Side-chain swaps in a minibinder against YcnE

The target is the putative monooxygenase YcnE: MVTLIARLPIVEGRMDEALAAFKALMPEVAKEEGTVLYSLNVEKGNPNTLVVVEQYRDKESLKFHSSTPYLKEFFEKSASFTSGKTEIVIMEEISGV

The starting minibinder is: SSPKERAFRRAIELIDKLLFEPKSVDLGKVADEVIKLFELALGRPISEENKRKIREAVAIVLHDPEKAIGLIGEVESDVNRAMQ

Predicted starting complex, target first:
């Protein structure tokens, strides 16, 4: 499986806008056959940072997710509520339960 | 498997190195190599838009890997459909 962590720095005062954008996105992501996990989190000690923890069955499933029109729409909207560059780490899972 | 199917698989293998192991490929040459392999697989030129997406993905892969992955996913889908 492929694991991805995305850290989104959110503009102070725009967290509600960011959460609304994720609320629109996540039902579409839930329909993706190859997406095993899509978890939205707030970073402890950094309340303006959202963290998405993602798992995909394979590289092709990640390519599918990354090329969807609803994800492109999310990234276009994100310019209004992100304060800097989204940090992304892509990993190969060694072991999981 | 046919020569066209083998060219497509070779393109996918090179793409996977670009997207997930970018330090293992020559970023100065990889776009043209991918384009050549897709054109061999298709038997004709790929669209200028698909060439642009491949070149953009290479240009941004170290800074914006998710967007690079998305651009390449669009190209793979287009080429695969055109081969049907």
């Amino acid at each position: 499986m492929v694991t991805l962590i995305a850290r989104l720095p959110i503009v102070e005062g725009r967290m509600d806008e960011a959460l609304a954008a994720f609320k629109a996105l996540m039902p579409e992501v839930a329909k993706e056959e190859g997406t095993v996990l899509y978890s939205l989190n707030v970073e402890k000690g950094n309340p303006n940072t959202l963290v998405v923890v993602e798992q995909y069955r394979d590289k092709e499933s990640l390519k599918f997710h990354s090329s969807t029109p609803y994800l492109k729409e999310f990234f276009e909207k994100s310019a209004s509520f992100t304060s800097g560059k989204t940090e992304i780490v892509i990993m190969e899972e060694i072991s999981g339960v | 498997s046919s020569p066209k199917e083998r060219a497509f698989r070779r393109a996918i293998e090179l793409i996977d190195k670009l997207l997930f192991e970018p330090k293992s490929v020559d970023l100065g040459k990889v776009a043209d190599e991918v384009i050549k392999l897709f054109e061999l697989a298709l038997g004709r030129p790929i669209s200028e838009e698909n060439k642009r997406k491949i070149r953009e993905a290479v240009a941004i892969v170290l800074h914006d890997p998710e967007k690079a992955i998305g651009l390449i996913g669009e190209v793979e889908s287009d080429v695969n459909r055109a081969m049907q």

All structures and binding changes described here come from computation, and none is measured in the lab.

The first design makes two swaps in binder helix 4, P65I and E76D. Pro65 has no steady partner, while Glu76 lies against target Lys63 and forms a salt bridge with it, close to the like charge of target Glu60. Swapped into the template, meaning the best design so far, the pair is predicted to impair binding severely. No reliable binding pose emerges. The shorter aspartate may reach the lysine poorly, though the loss of proline could also matter.

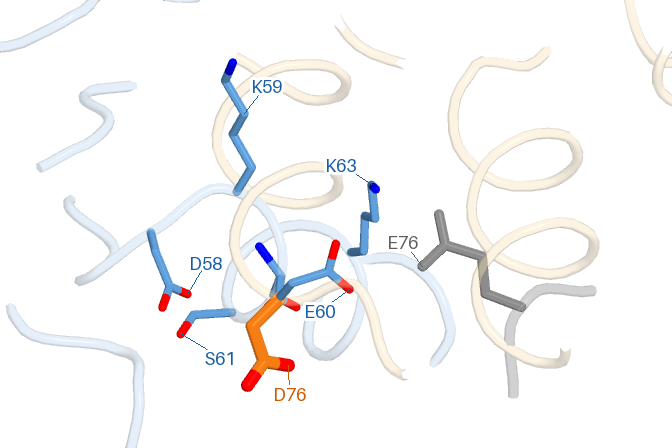
E76D laid onto the template's pose near target Glu60 and Lys63, with the old side chain gray, the new one orange and target residues blue. Dashes in these pictures mark polar contacts in a single prediction; some don't hold up in repeat predictions, and the text doesn't count them.

Next come G73N and E76K. Binder Gly73 grazes target Lys63 and Ser67, one helical turn from the Glu76 salt bridge. Carrying these swaps, the modelled complex appears far less stable than the template. Its arrangement is uncertain, but a lysine facing target Lys63 would plausibly turn attraction into repulsion, and asparagine may crowd the space that glycine leaves.

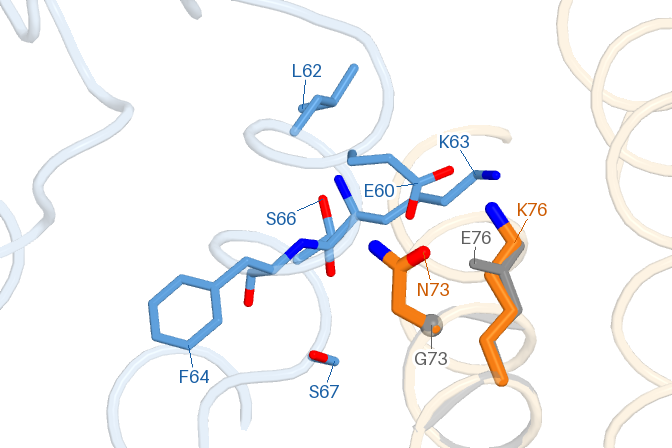
E76K and G73N laid onto the template's pose near target Glu60, Lys63 and Ser67.

Another design combines D16E, G70A and E74F. Asp16, in binder helix 1, rests on target Lys59 and pairs with Lys63 near Glu60. In helix 4, Gly70 brushes target Ser66 and Ser67, and Glu74 bridges to target Lys72. Think of this set as a large downgrade to predicted binding. The binder finds no convincing placement, perhaps because two salt bridges are disturbed at once.

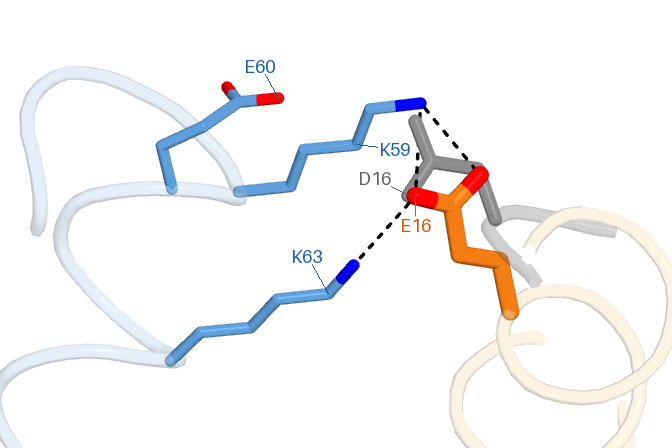
D16E beside target Lys59, Glu60 and Lys63.

I69Q, G70S and E76Q all fall in helix 4. Binder Ile69 sits against target Leu62, Lys63 and Ser66, alongside the light Gly70 contact, while Glu76 supplies a charge for that same lysine. The computed call is binding much weakened relative to the template. With no dependable pose, I can only infer that trading a hydrophobic contact and a salt bridge for neutral polar groups is costly.

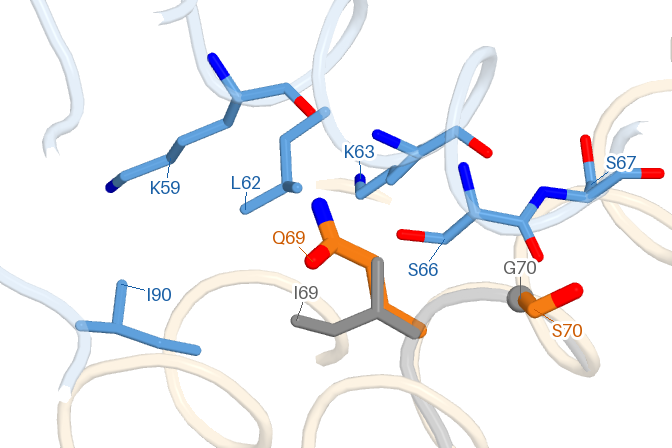
I69Q and G70S laid onto the template's pose near target Leu62, Lys63, Ser66 and Ser67.

The pair I69V and E74I trims the isoleucine lying on target Leu62 and replaces the glutamate paired with target Lys72. Put into the template, these swaps are expected to impair binding. Val69 keeps the same partners, and Ile74 rests on target Ser67 without the salt bridge. Elsewhere, binder Asp16 slips off target Lys59, and binder Glu66 exchanges target Ile88 for Leu4. The missing charge pair and shifted packing may both contribute.

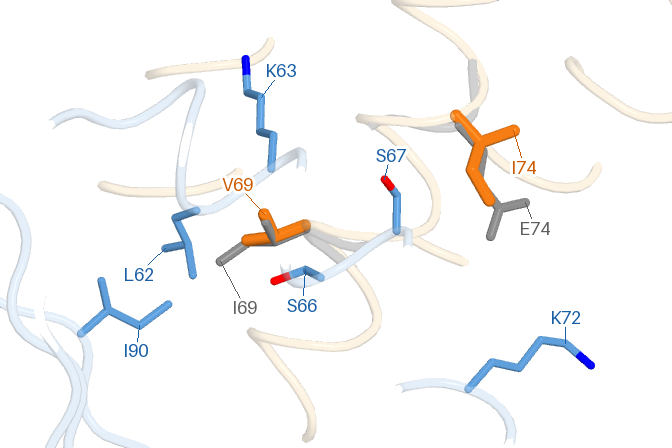
I69V and E74I with target Leu62, Lys63, Ser66, Ser67 and Lys72.

I15V, G73D and E76P surround target Lys63, which binder Ile15 and Gly73 touch lightly and Glu76 holds by charge. With these swaps, the predicted complex looks much less stable than the template. No clear pose remains. Proline lacks the backbone NH that a helix needs, so it probably distorts helix 4 as well as removing the salt bridge.

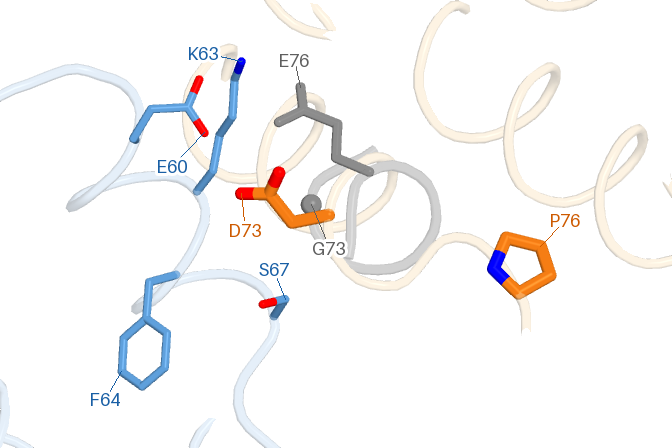
E76P and G73D laid onto the template's pose near target Glu60, Lys63 and Ser67.

G70A and E74S revisit the binder glycine beside target Ser66 and Ser67 and the bridge to target Lys72. Read them as a large downgrade to modelled binding. The placement becomes uncertain. Even a methyl group may be too much at binder position 70, or the lost charge may be responsible; the pair does not separate the two.

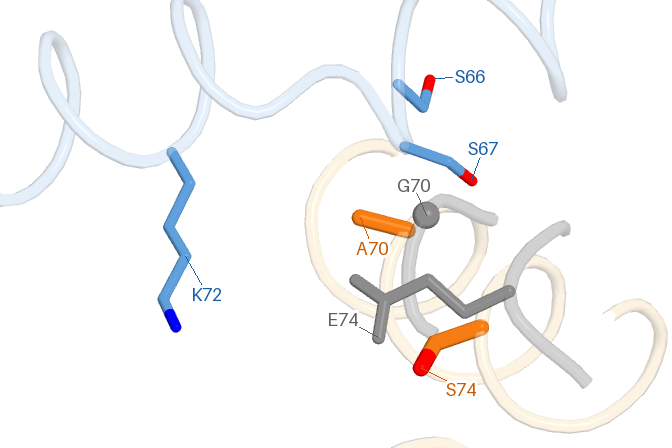
G70A and E74S with target Ser66, Ser67 and Lys72.

The next design carries L19K, F20G and E74R. In binder helix 1, Leu19 skims target Lys63 and Phe20 lies across target Lys59, Leu62 and Ile90; Glu74 has its bridge to target Lys72. The prediction is binding greatly weakened against the template. There is no trustworthy pose, but glycine removes the whole aromatic contact, and new positive charges near target lysines probably add repulsion.

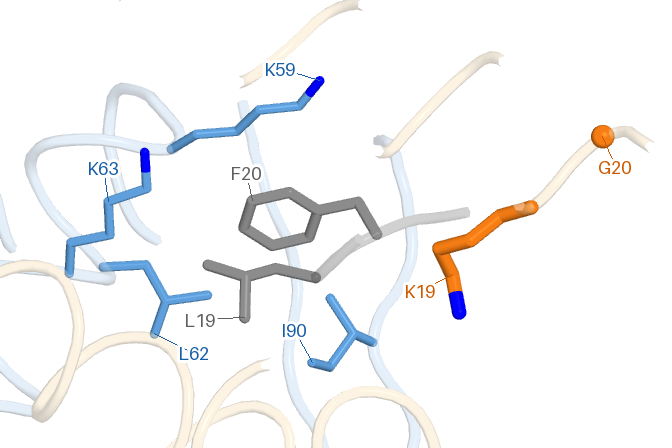
F20G and L19K laid onto the template's pose near target Lys59, Leu62, Lys63 and Ile90.

F20Y, E74S and E76H add a hydroxyl to the ring on target Leu62 and Ile90 and replace the glutamates paired with target Lys72 and Lys63. Introduced into the template, they are predicted to impair binding sharply. The binder has no settled position. Losing both bridges could be enough, so this says little about tyrosine itself.

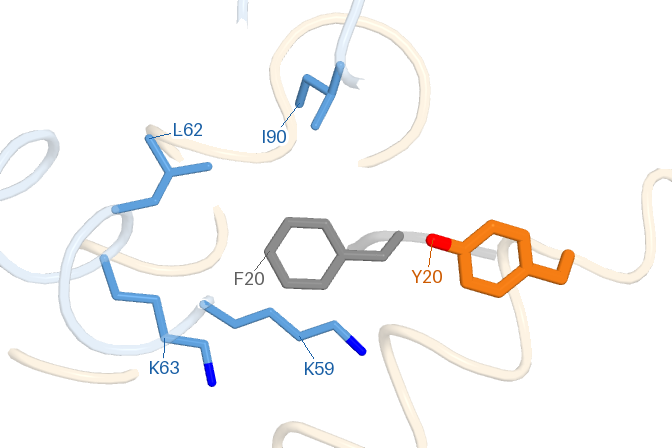
F20Y laid onto the template's pose near target Lys59, Leu62 and Ile90.

Still working from the starting sequence, we come to H63D and P65W. His63, in binder helix 3, makes a backbone hydrogen bond to target Lys85, and Pro65 has no lasting contact. Carrying both swaps, the modelled complex appears more stable, and this becomes the template. Asp63 keeps the hydrogen bond, while Trp65 reaches Leu4, Ile88 and Ile90 on the target's strands. Binder Glu66 also no longer sits near target Glu54. Covering hydrophobic surface and easing that repulsion are plausible reasons, though neither swap is tested alone.

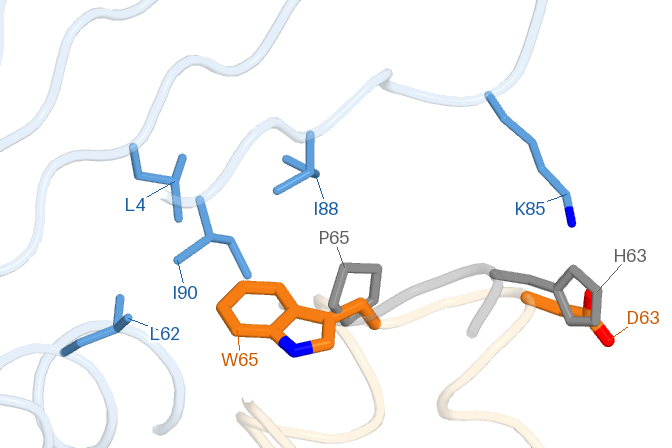
P65W and H63D with target Leu4, Lys85, Ile88 and Ile90.

On this template come W65Q, E66F and V79I, all in helix 4. Trp65 covers the strand residues just described, Glu66 lies against target Phe75 and Ile88, and Val79 has no steady partner. Think of the trio as an upgrade to predicted binding, and all three swaps carry forward. Gln65 retains only target Ile90, but Phe66 nestles among target Leu4, Ser66, Leu71, Phe75 and Ile88. Ile79 stays out of contact. A phenyl ring probably suits this largely nonpolar pocket better than a carboxylate, which is costly to strip of water, although the swaps' effects cannot be separated.

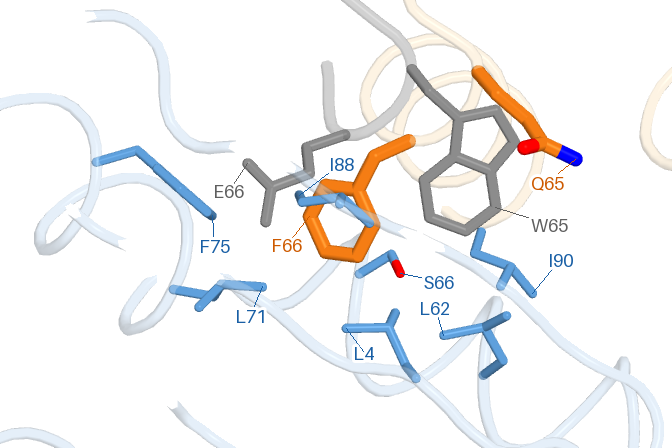
E66F and W65Q with target Leu4, Ser66, Leu71, Phe75, Ile88 and Ile90.

L19Q, F20S and F66A change the leucine grazing target Lys63, the ring on target Lys59 and Leu62, and the ring in the pocket. The computed verdict is binding far weaker than the template's. No credible pose is found, most likely because serine and alanine cannot cover the surface that two phenylalanines bury.

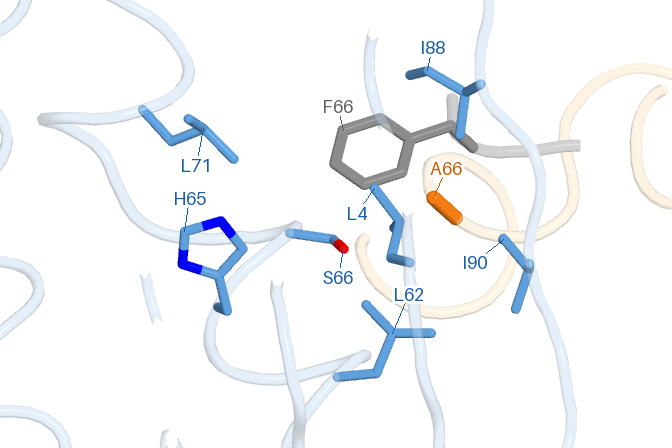
F66A laid onto the template's pose near target Leu4, Ser66, Leu71 and Ile88.

D16S, Q65Y and F66M follow. Binder Asp16 engages target Lys59 and Lys63, Gln65 touches target Ile90, and Phe66 occupies the pocket. Swapped into the template, these are expected to impair binding heavily. The geometry is too uncertain to read contacts from. Serine gives up a salt bridge, and flexible methionine may fill the pocket less well than a flat ring.

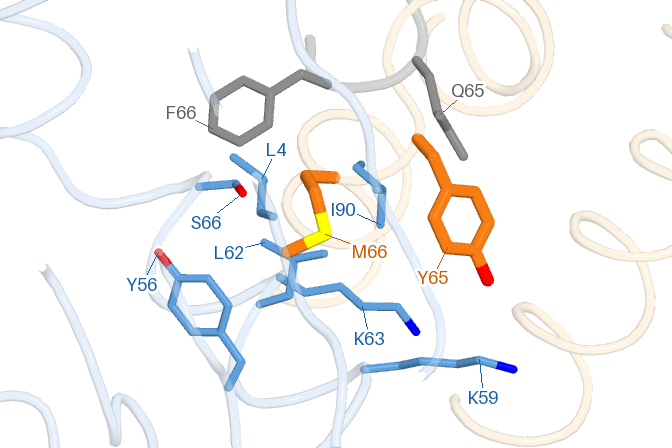
F66M and Q65Y laid onto the template's pose near target Leu4, Leu62, Ser66 and Ile90.

Another design brings I15S, D63H and F66Y. Binder Ile15 and Asp63 now just brush target Lys63 and Lys85 respectively, while Phe66 sits in the pocket. With these swaps, the predicted complex appears far less stable than the template. Yet Tyr66 keeps most of the pocket contacts and hydrogen-bonds to target His65, and binder His63 makes the backbone bond to target Lys85. Ser15 has no steady contact, and binder Glu76 is no longer near target Glu60. These contacts do not explain so large a drop. Burying a hydroxyl or losing Ile15 from the binder's own packing might.

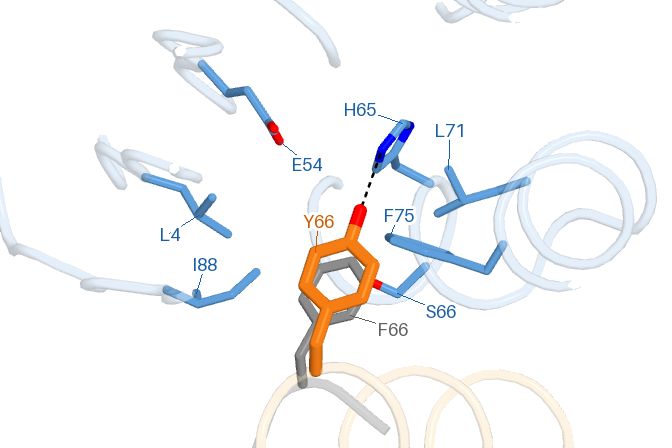
F66Y with target Leu4, His65, Leu71, Phe75 and Ile88.

Q65L, I69F and G70Q alter a stretch of helix 4 where Gln65 meets target Ile90, Ile69 rests on target Leu62 and Lys63, and Gly70 skims target Ser66 and Ser67. Count this as a large downgrade to computed binding. The binder cannot be placed reliably. Extra bulk at its positions 69 and 70 may hold the helix away from the target.

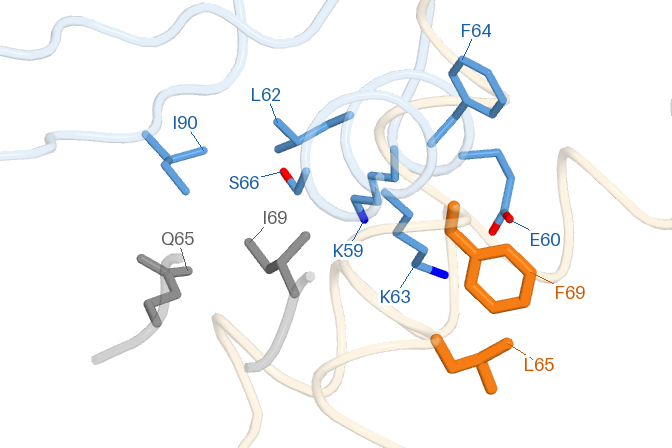
I69F and Q65L laid onto the template's pose near target Leu62, Lys63, Ser66 and Ile90.

L18F, G28A and I54L lie in binder helix 1, a loop and helix 3 respectively, and none of the old residues has a steady target contact. The call is improved predicted binding relative to the template, so all three are kept. The new residues also stay off the target, but binder Ile72 now leans on target Lys63. A small adjustment within the binder may present helix 4 better, though direct contacts cannot tell us which swap matters.

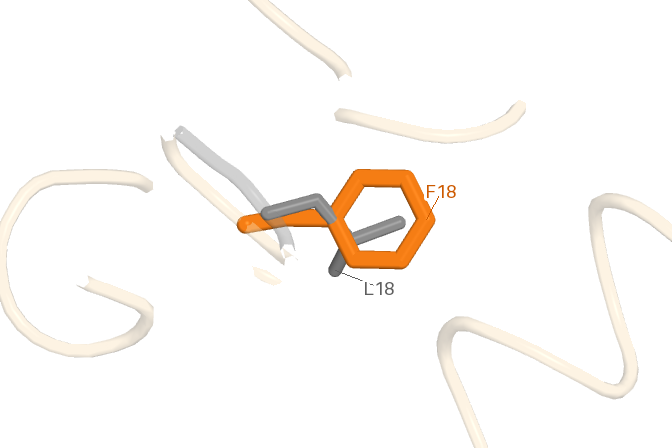
L18F in the binder, with no target residue close enough to be drawn.

That design is the best overall, and it is predicted to bind far better than the start, with a confidently modelled interface. Relative to the start, it carries L18F, G28A, I54L, H63D, P65Q, E66F and V79I.

Its sequence is: SSPKERAFRRAIELIDKFLFEPKSVDLAKVADEVIKLFELALGRPISEENKRKLREAVAIVLDDQFKAIGLIGEVESDINRAMQ

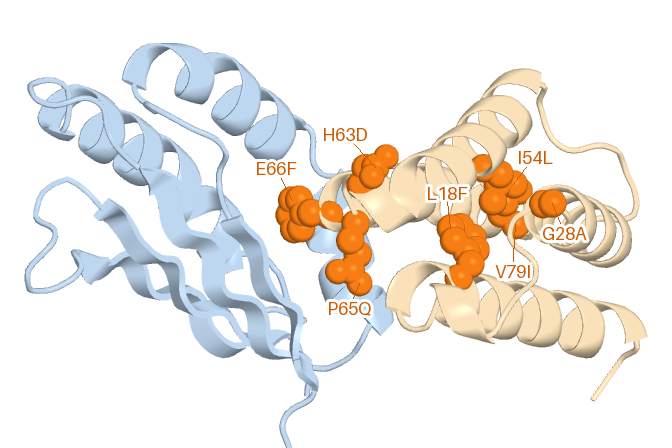
The whole final complex, with the target pale blue, the binder pale orange and side chains that differ from the start as orange spheres.

The predictions favor a binder that combines hydrophobic packing with acidic partners for target Lys63. They favor phenylalanine at binder position 66, in the pocket lined by target Leu4, Leu71, Phe75 and Ile88, and another at position 20, across target Lys59, Leu62 and Ile90. Binder Ile69 and Ile72 add aliphatic packing against target Lys63, while Asp16 and Glu76 pair with its charge despite the nearby target Glu60. With Phe66 present, glutamine serves at binder position 65, and swaps away from the interface are also worth exploring.

The cautions are less certain, because every design changes several residues together. The predictions favor keeping binder Gly70 and Gly73, where the target helix comes close, and Glu74, although it ends up against target Ser67 without its original salt bridge. They disfavor designs that shrink either interface phenylalanine or give it a hydroxyl, replace Ile69, alter the acids around target Lys63, put positive charges near the target's lysines, or place proline in the middle of helix 4.